# Mutating a minibinder against a Flavobacteriaceae thioredoxin family protein

The target is a thioredoxin family protein from Flavobacteriaceae, and the sequence used may be just one domain of it.

Target sequence: MKHLLIALIFPLLFGTTSTNKVIGDVEWSTDYETVIKKAKKGDKNIILYFTGSDWCGPCKMLKKDLFATEEFKEIAKHYELLYIDIPRNNDLLTEKQLKHNMDLMAKYNKKGVFPNLKVLDSKGREKGALHGYSMNGEVQHHIKFLKKYMD

Starting binder, 83 residues: DLSNFPYSAEIRLIVSEEELKKLKKRYSKIYKKLADDDDISLLFWPEPGPNGTYIVHIEIYSDDLDLVEEIAEIFLEGDEDDQ

Here is the predicted structure of the unmutated complex.
């Protein structure tokens, strides 16, 4: 009886949510179900960002040029934010977080494009996406895209 | 050389070996069409990726923004109906 209760508690402890990510004073969730729930409560859309934290040069440039800026911080107030990392080194993520991220790759990034910046509604339906990073228009193209879907 | 182009697109793809073969064919066709065009530079190289996949680097530089966008879309073209 007592060891059975310990076993039930043990799965709940391993089921804790992933650590959030902070970029330029903006907090990003790493958990899809948390973001959907918050987006429904707040009547907000979701920014979904796919990155390769230890290999993707243009992803790192987008982080610096957009996500770390004050202009993005103001836009981000109108969204729930979901950060999905597919690293080369699997030790950067727990096994649970890697599986979660790979499931989202299969659902929202089947072509495997990086960087991939998407907007979802609170039901998880895709409203739009930007693929790659363009240096010719810099972040103004991304800013216009995100402002379009702020609802 | 590449710093002289005002426009670029930088894309990374994580793909299977089968998808890599398709991308190589697509690159070869585009390269043949661009062989004499000094107005564009197209860089394409694969490397090993996570979990037995490949990372494909695609970088496009040109004086012509419409050409950069057109070439980028060719590499991003996919089949959405097989899911």
């Amino acid at each position: 009886m007592k060891h059975l209760l310990i076993a039930l508690i043990f799965p709940l402890l391993f089921g804790t949510t992933s650590t959030n990510k902070v970029i330029g004073d903006v907090e990003w969730s790493t958990d899809y179900e948390t973001v959907i729930k918050k987006a429904k409560k707040g009547d907000k859309n979701i920014i979904l960002y796919f990155t390769g934290s230890d290999w993707c040069g243009p992803c790192k440039m987008l982080k610096k040029d957009l996500f770390a800026t004050e202009e993005f911080k103001e836009i981000a107030k109108h969204y729930e934010l979901l950060y999905i990392d597919i690293p080369r080194n699997n030790d950067l993520l727990t096994e649970k977080q890697l599986k979660h991220n790979m499931d989202l790759m299969a659902k929202y990034n089947k072509k495997g494009v990086f960087p991939n910046l998407k907007v979802l509604d609170s039901k998880g339906r895709e409203k739009g996406a930007l693929h790659g990073y363009s240096m010719n228009g810099e972040v103004q193209h991304h800013i216009k895209f995100l402002k379009k879907y702020m609802d | 050389d590449l710093s002289n182009f005002p426009y670029s697109a930088e894309i990374r793809l994580i793909v299977s070996e089968e998808e890599l073969k398709k991308l190589k064919k697509r690159y070869s066709k585009i390269y043949k069409k661009l062989a004499d065009d000094d107005d564009i530079s197209l860089l394409f190289w694969p490397e090993p990726g996570p979990n037995g996949t490949y990372i494909v680097h695609i970088e496009i530089y040109s004086d012509d923004l419409d050409l950069v966008e057109e070439i980028a879309e060719i590499f991003l073209e996919g089949d959405e109906d097989d899911q």

The site is mostly loops. On the target, it takes in Trp55 and Pro58 at the thioredoxin-type Trp-Cys-Gly-Pro-Cys motif, the region around Arg88, and the stretches Lys111 to Pro115 and His131 to Asn136. The binder's first strand lies along it, with backbone hydrogen bonds from Glu10, Arg12 and Ile14 to the target's Tyr133, Phe114 and Gly112, respectively.

Every structure and binding effect here, however plausible, is computed rather than measured. Each trial mutates the running best binder and is compared with it.

## Trial 1: Arg12→Gln, Pro50→Gly, Ile55→Leu

With Arg12→Gln, Pro50→Gly and Ile55→Leu, computed binding goes down sharply. The binder's Arg12 had rested against the target's Trp55, Pro58 and Phe114, its Ile55 against that same tryptophan, and its Pro50 lightly beside the target's Arg88. The variant cannot be placed reliably, so neither new contacts nor a single culprit can be identified.

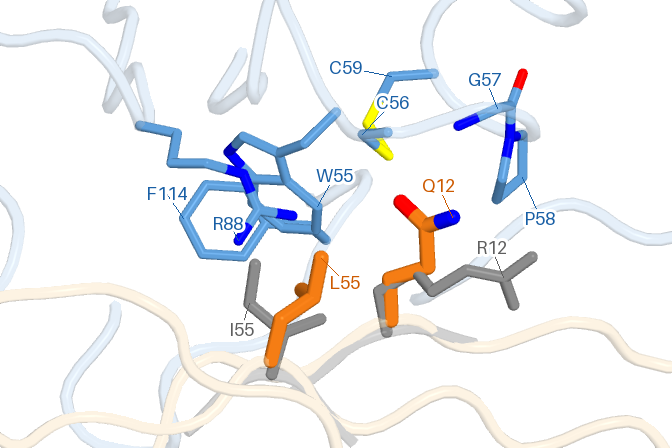
Arg12→Gln and Ile55→Leu laid onto the earlier pose near the target's Trp55, Pro58 and Phe114, with old side chains gray, new ones orange and target residues blue. The close-ups each come from a single predicted structure, whose polar contacts are dashed; the text goes by what most predictions agree on, which may be fewer bonds.

## Trial 2: Glu77→Lys

Glu77→Lys leaves computed binding about level. Both side chains, on the binder's second helix, only graze the target's Lys111, probably too loosely for the charge reversal to matter. Glu77 stays.

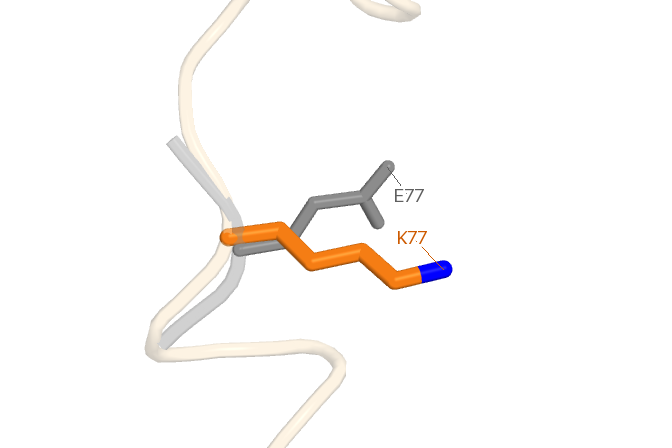
Glu77→Lys, with no target residue near enough to draw.

## Trial 3: Tyr7→Asn, Ser8→Thr

The variant with Tyr7→Asn and Ser8→Thr ranks lower. On the first strand, Asn7 loses the tyrosine's faint contact with the target's Asn136. Thr8 touches the target's Ser134 but lacks the hydrogen bond that Ser8 made through its backbone. Either loss could contribute.

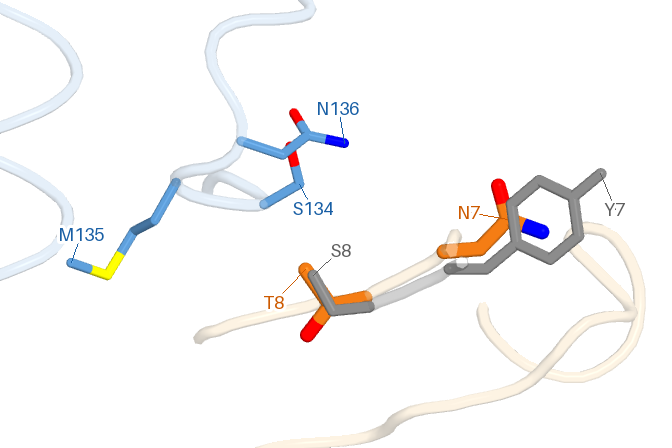
Tyr7→Asn and Ser8→Thr beside the target's Ser134, Met135 and Asn136.

## Trial 4: Ile55→Tyr

Ile55→Tyr is predicted to bind far worse. The isoleucine, on the binder's third strand, lay against the target's Trp55. No trustworthy arrangement emerges for the variant, so contacts cannot explain why tyrosine fares badly in this background.

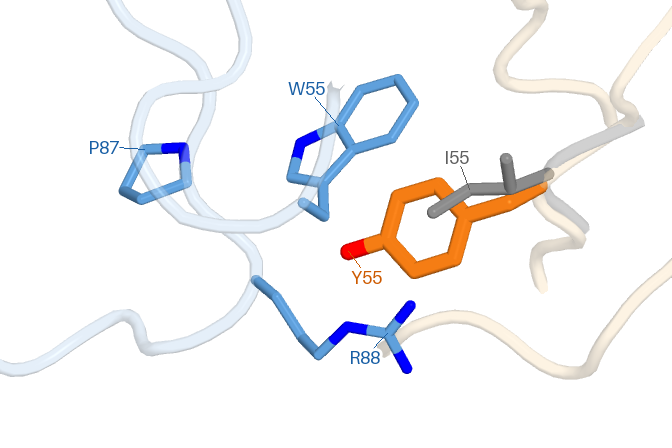
Ile55→Tyr near the target's Trp55, Pro87 and Arg88.

## Trial 5: Ile14→Leu

The modelled interface improves with Ile14→Leu. This first-strand residue keeps its backbone bond to the target's Gly112 and its contact with Phe114, while giving up the target's Trp55. Elsewhere, the binder's Pro50 settles against the target's Arg88. Leucine branches farther from the backbone than isoleucine, which may ease the fit. This becomes the running best.

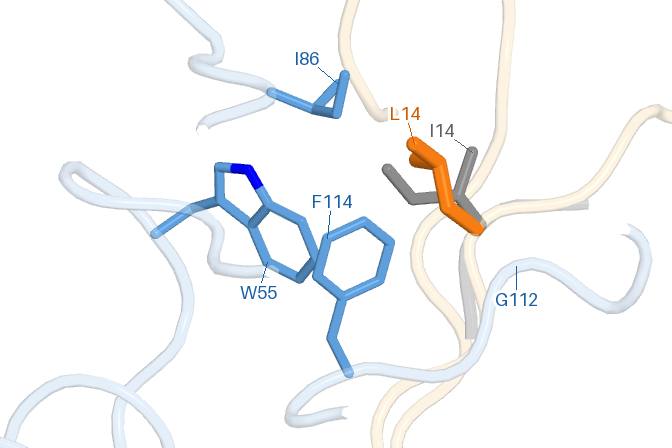
Ile14→Leu among the target's Trp55, Ile86, Gly112 and Phe114.

## Trial 6: Leu13→Thr

For Leu13→Thr, the predicted effect is negative. Leucine sat against the target's Val113, whereas the shorter, more polar threonine only brushes Lys111, Gly112 and Val113. The lost hydrophobic contact seems to outweigh gains elsewhere, including a backbone hydrogen bond from the binder's Pro6 to the target's Asn136.

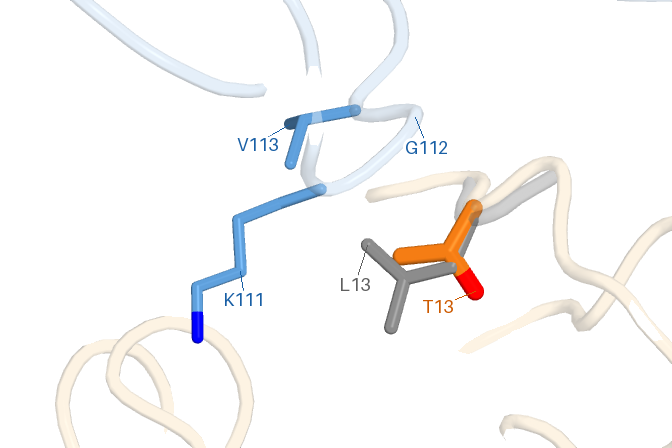
Leu13→Thr beside the target's Lys111, Gly112 and Val113.

## Trial 7: Ile11→Ala

Ile11→Ala ranks about the same. Both side chains merely skim the target around Phe114 and Gly132, suggesting that this first-strand position adds little directly. The binder gains contacts from Leu14 to the target's Ile86 and from Glu77 to His131, without apparent benefit. Ile11 stays.

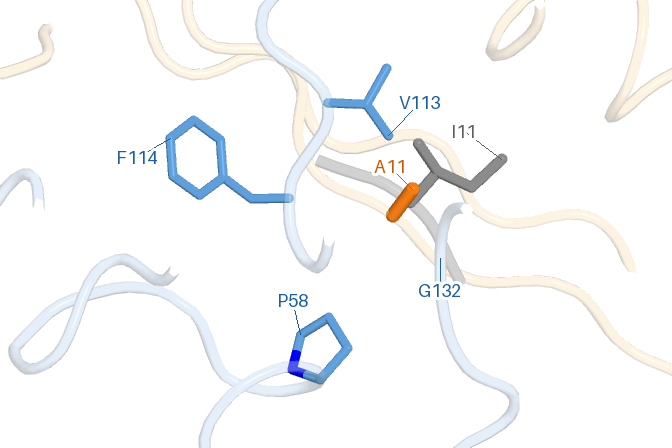
Ile11→Ala near the target's Pro58, Val113, Phe114 and Gly132.

## Trial 8: Glu10→Arg, Leu14→Met, Asp79→Leu

Combining Glu10→Arg, Leu14→Met and Asp79→Leu makes the modelled interface deteriorate badly. Arg10 keeps the glutamate's contacts and adds the target's Ser134, while Met14 keeps the leucine's and adds Ile86. Leu79, in a binder loop, moves against the target's Lys111. These added contacts do not explain the drop, though trading two acidic residues for a basic and a nonpolar one may be unfavorable near that lysine.

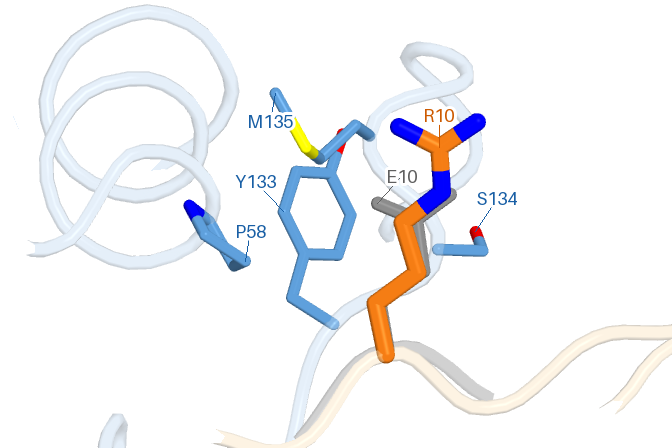
Glu10→Arg beside the target's Pro58, Tyr133, Ser134 and Met135.

## Trial 9: Glu10→Tyr, Leu76→Ile

Computed binding goes up with Glu10→Tyr and Leu76→Ile. Tyr10 retains the backbone bond to the target's Tyr133 and the contacts with Pro58 and Met135, and now also lies against Tyr133 and Ser134. An aromatic ring plausibly suits this largely nonpolar patch better than a carboxylate.

On the second helix, Ile76 meets the target's Val113 and His131 as leucine did, and elsewhere the binder's Ser8 gains a hydrogen bond to the backbone of the target's Ser134. Both mutations enter the running best, their separate shares unknown.

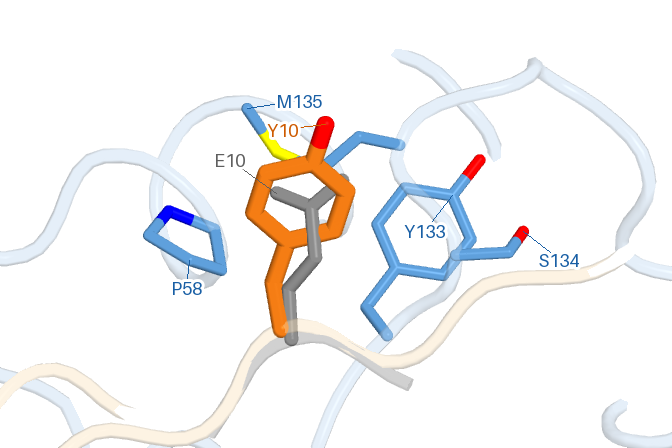
Glu10→Tyr beside the target's Pro58, Tyr133, Ser134 and Met135.

## Trial 10: Arg12→Ile, Ile55→Tyr, Leu65→Tyr

Together, Arg12→Ile, Ile55→Tyr and Leu65→Tyr have a roughly neutral predicted effect. Ile12 keeps the backbone bond to the target's Phe114 but swaps side-chain contact with it for Cys56. The binder's Tyr55 rests on the target's Trp55, this time without a collapse in rank. Tyr65, on the second helix, touches and hydrogen-bonds to the target's His141, where leucine had no lasting contact.

Meanwhile, the binder's Ser8 loses its hydrogen bond and Tyr10 its packing against the target's Tyr133 and Ser134. Gains and losses may cancel, and the running best is unchanged.

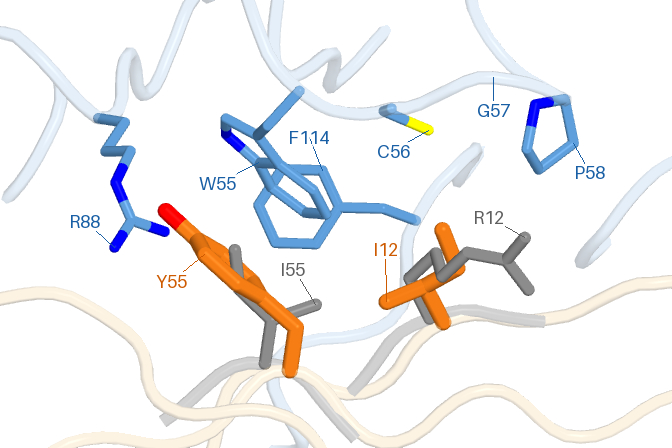
Arg12→Ile and Ile55→Tyr near the target's Trp55, Cys56, Pro58, Arg88 and Phe114.

## Trial 11: Leu13→Tyr, Pro50→Arg

The pair Leu13→Tyr and Pro50→Arg ranks lower. Tyr13 still contacts the target's Val113. On the second strand, Arg50 bonds to the backbone of the target's Arg88 but gives up proline's contact with Pro87. Hydrogen bonds from the binder's Pro48 to the target's Arg88 and from Asn51 to Asn90 also vanish. Replacing a rigid proline may unsettle this segment, although neither mutation is isolated.

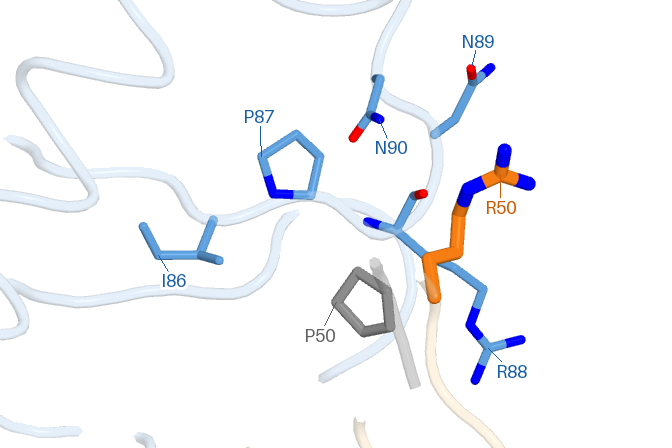
Pro50→Arg along the target's Ile86 to Asn90.

## Trial 12: Ser8→Asn

Ser8→Asn is predicted to bind worse. Asparagine touches the target's Ser134 but does not reproduce serine's hydrogen bond to its backbone. The threonine variant also lacked a bond here, so the small serine appears to have the geometry this spot needs.

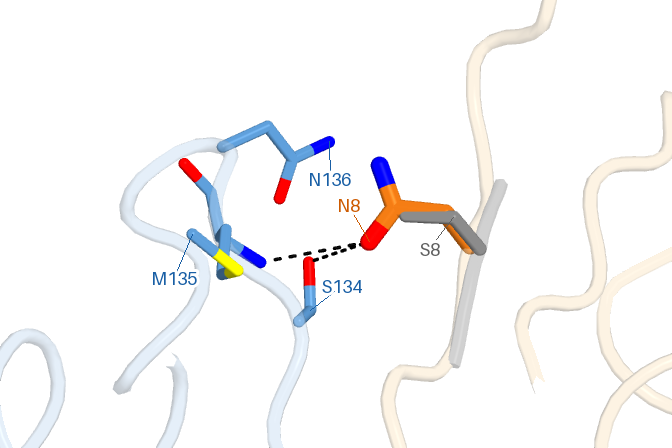
Ser8→Asn next to the target's Ser134, Met135 and Asn136.

## Trial 13: Ile11→Phe

With Ile11→Phe, computed binding goes down. The ring makes only glancing contacts, as isoleucine did, and the neighboring binder residue Arg12 loses its packing against the target's Phe114. Since alanine was tolerated, the cost may come from extra bulk disturbing that arginine.

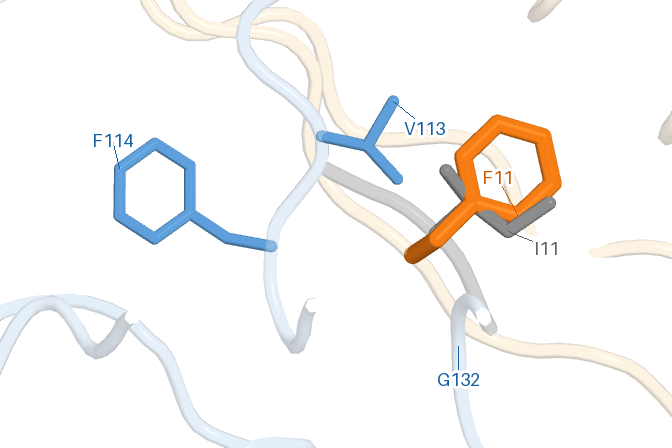
Ile11→Phe near the target's Val113, Phe114 and Gly132.

## Trial 14: Ala9→Asn, Ile55→Tyr, Leu65→Tyr

The predicted effect of Ala9→Asn, Ile55→Tyr and Leu65→Tyr is positive. Alanine hardly reached the target's Tyr133, but Asn9 hydrogen-bonds to the backbone of His131 and Tyr133 and lies against Gly132. An amide can both donate and accept hydrogen bonds, which suits exposed loop backbone.

The binder's Tyr55 touches the target's Arg88 as well as Trp55, and Tyr65 again bonds to the target's His141. The binder loses the Pro50 contact with the target's Arg88 and the Asn51 bond to Asn90.

Trial 10 had the same tyrosines without a gain, which points toward Asn9, but it also changed Arg12, so the credit is uncertain. All three mutations join the running best.

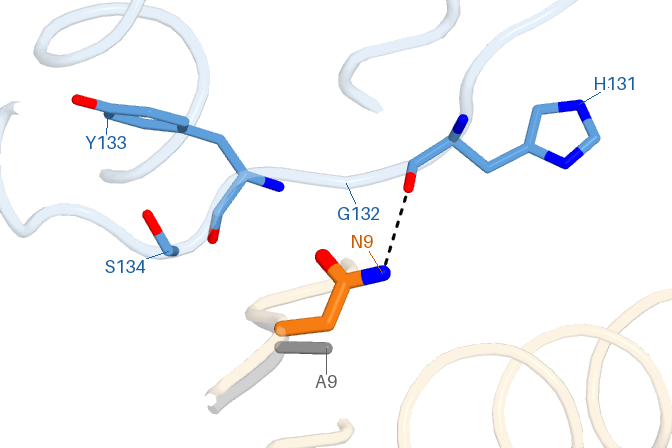
Ala9→Asn beside the target's His131, Gly132, Tyr133 and Ser134.

## Trial 15: Ile40→Val, Ala72→Thr

The modelled interface deteriorates with Ile40→Val and Ala72→Thr. Position 40, on the second strand, stays clear of the target, and Thr72, on the second helix, just grazes the target's His131. The effect may be indirect, since the binder's Tyr10, Leu14 and Ile76 lose packing against the target's Tyr133, Phe114 and Lys111, respectively.

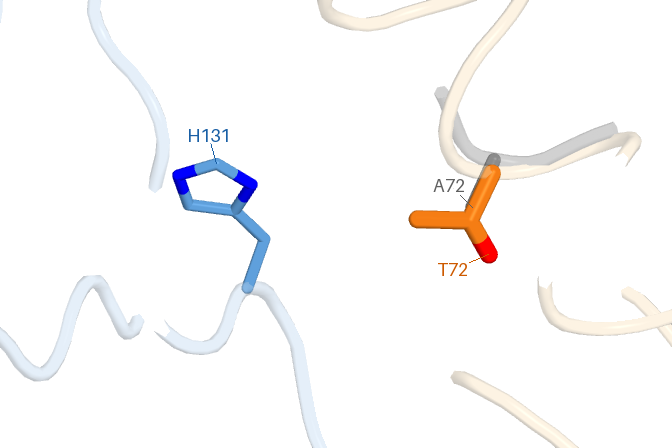
Ala72→Thr near the target's His131.

## Trial 16: Ile11→Phe, Arg12→Ile, Leu67→Val

Computed binding holds roughly steady with Ile11→Phe, Arg12→Ile and Leu67→Val. Phe11 now rests against the target's Val113, Ile12 again trades Phe114 packing for Cys56, and position 67 remains off the interface. As in trial 10, the binder's Ser8 bond and part of the Tyr10 packing disappear, perhaps offsetting the new contacts. Nothing is carried forward.

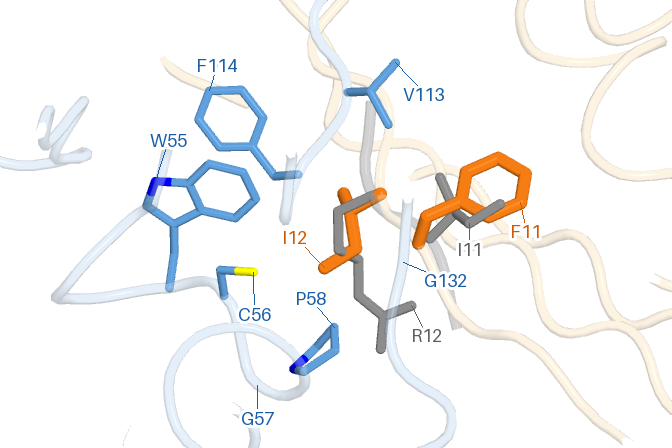
Ile11→Phe and Arg12→Ile near the target's Trp55, Cys56, Pro58, Val113 and Phe114.

## Trial 17: Leu13→Lys

Leu13→Lys ranks far lower. Leucine had covered the target's Val113, and the lysine variant finds no dependable placement. A positive charge next to that nonpolar valine, with the target's Lys111 nearby, is a plausible cause.

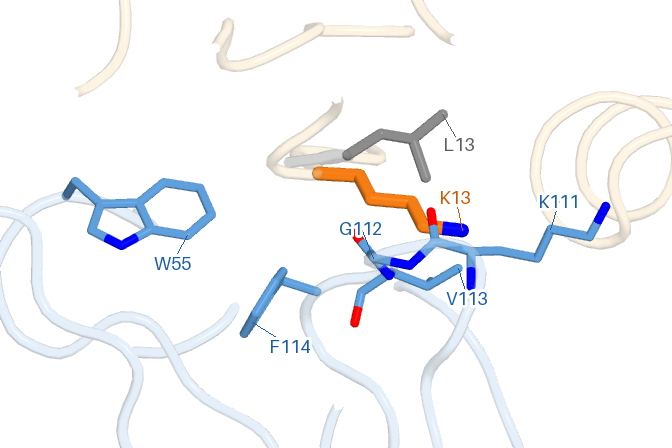
Leu13→Lys laid onto the earlier pose beside the target's Lys111, Val113 and Phe114.

## Trial 18: Ile11→Phe, Arg12→Ile

Ile11→Phe with Arg12→Ile is predicted to bind about as well as the running best. The contact changes repeat those of trial 16, with Phe11 against the target's Val113 and Ile12 reaching Cys56. Phe11 alone was unfavorable in an earlier background, so its effect may depend on its neighbor. The pair is not kept.

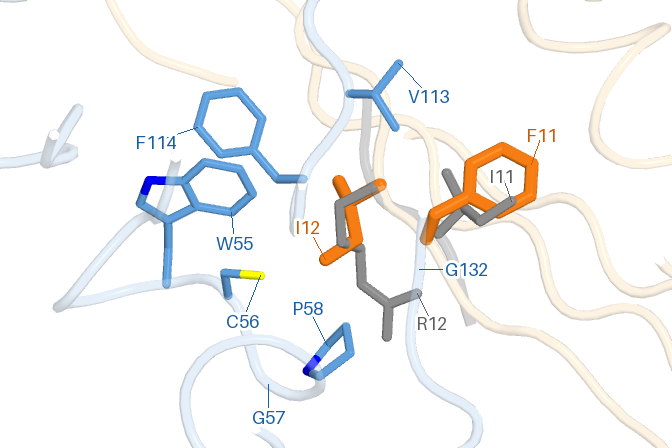
Ile11→Phe and Arg12→Ile with the target's Trp55 to Pro58, Val113, Phe114 and Gly132.

## Trial 19: Leu67→Val

Leu67→Val makes no appreciable difference to computed binding. Neither side chain on the second helix has a lasting target contact. The binder's Tyr65 loses its hydrogen bond to the target's His141, hinting that this bond contributes little. Leu67 stays.

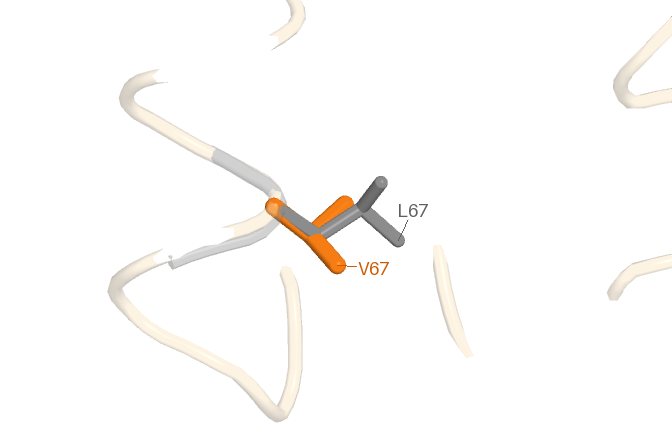
Leu67→Val, with no target residue close enough to show.

## The best design and what the target wants

The best design comes from trial 14 and carries Ala9→Asn, Glu10→Tyr, Ile14→Leu, Ile55→Tyr, Leu65→Tyr and Leu76→Ile. It is predicted to bind far better than the starting design, and its interface is modelled with confidence.

Final sequence: DLSNFPYSNYIRLLVSEEELKKLKKRYSKIYKKLADDDDISLLFWPEPGPNGTYYVHIEIYSDDYDLVEEIAEIFIEGDEDDQ

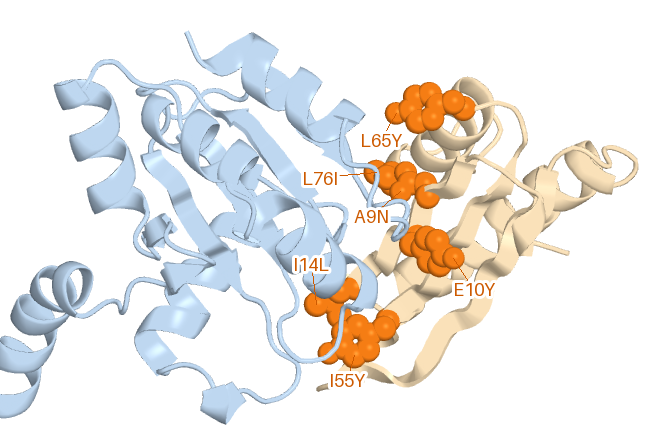
The whole final complex, with the target pale blue, the binder pale orange and side chains that differ from the start as orange spheres.

The predictions favor a binder strand whose backbone bonds at positions 10, 12 and 14 to the target's Tyr133, Phe114 and Gly112. At one end, they favor small polar side chains that reach target backbone: Ser8 for Ser134, and probably Asn9 for His131 and Tyr133. Farther along, they favor nonpolar surface, with Leu13 on the target's Val113, Leu14 on Phe114 and probably an aromatic at position 10 over Pro58 and Met135. Arg12 covers the target's Trp55, Pro58 and Phe114, though isoleucine is tolerated there in combinations.

Around this strand, the favored design sets Ile76 against the target's Lys111, Val113 and His131, Tyr55 against Trp55 and Arg88, and Tyr65 against His141, while the backbone of Pro48 bonds to the target's Arg88. None of these three mutations shows a benefit in isolation, and Tyr55 alone is strongly unfavorable in the starting design.

The predictions argue against polar or charged residues at binder position 13, larger replacements for Ser8, and phenylalanine at position 11 beside Arg12. More tentatively, they discourage replacing Pro50 or combining the mutations of trial 8, where extra contacts come with much weaker computed binding.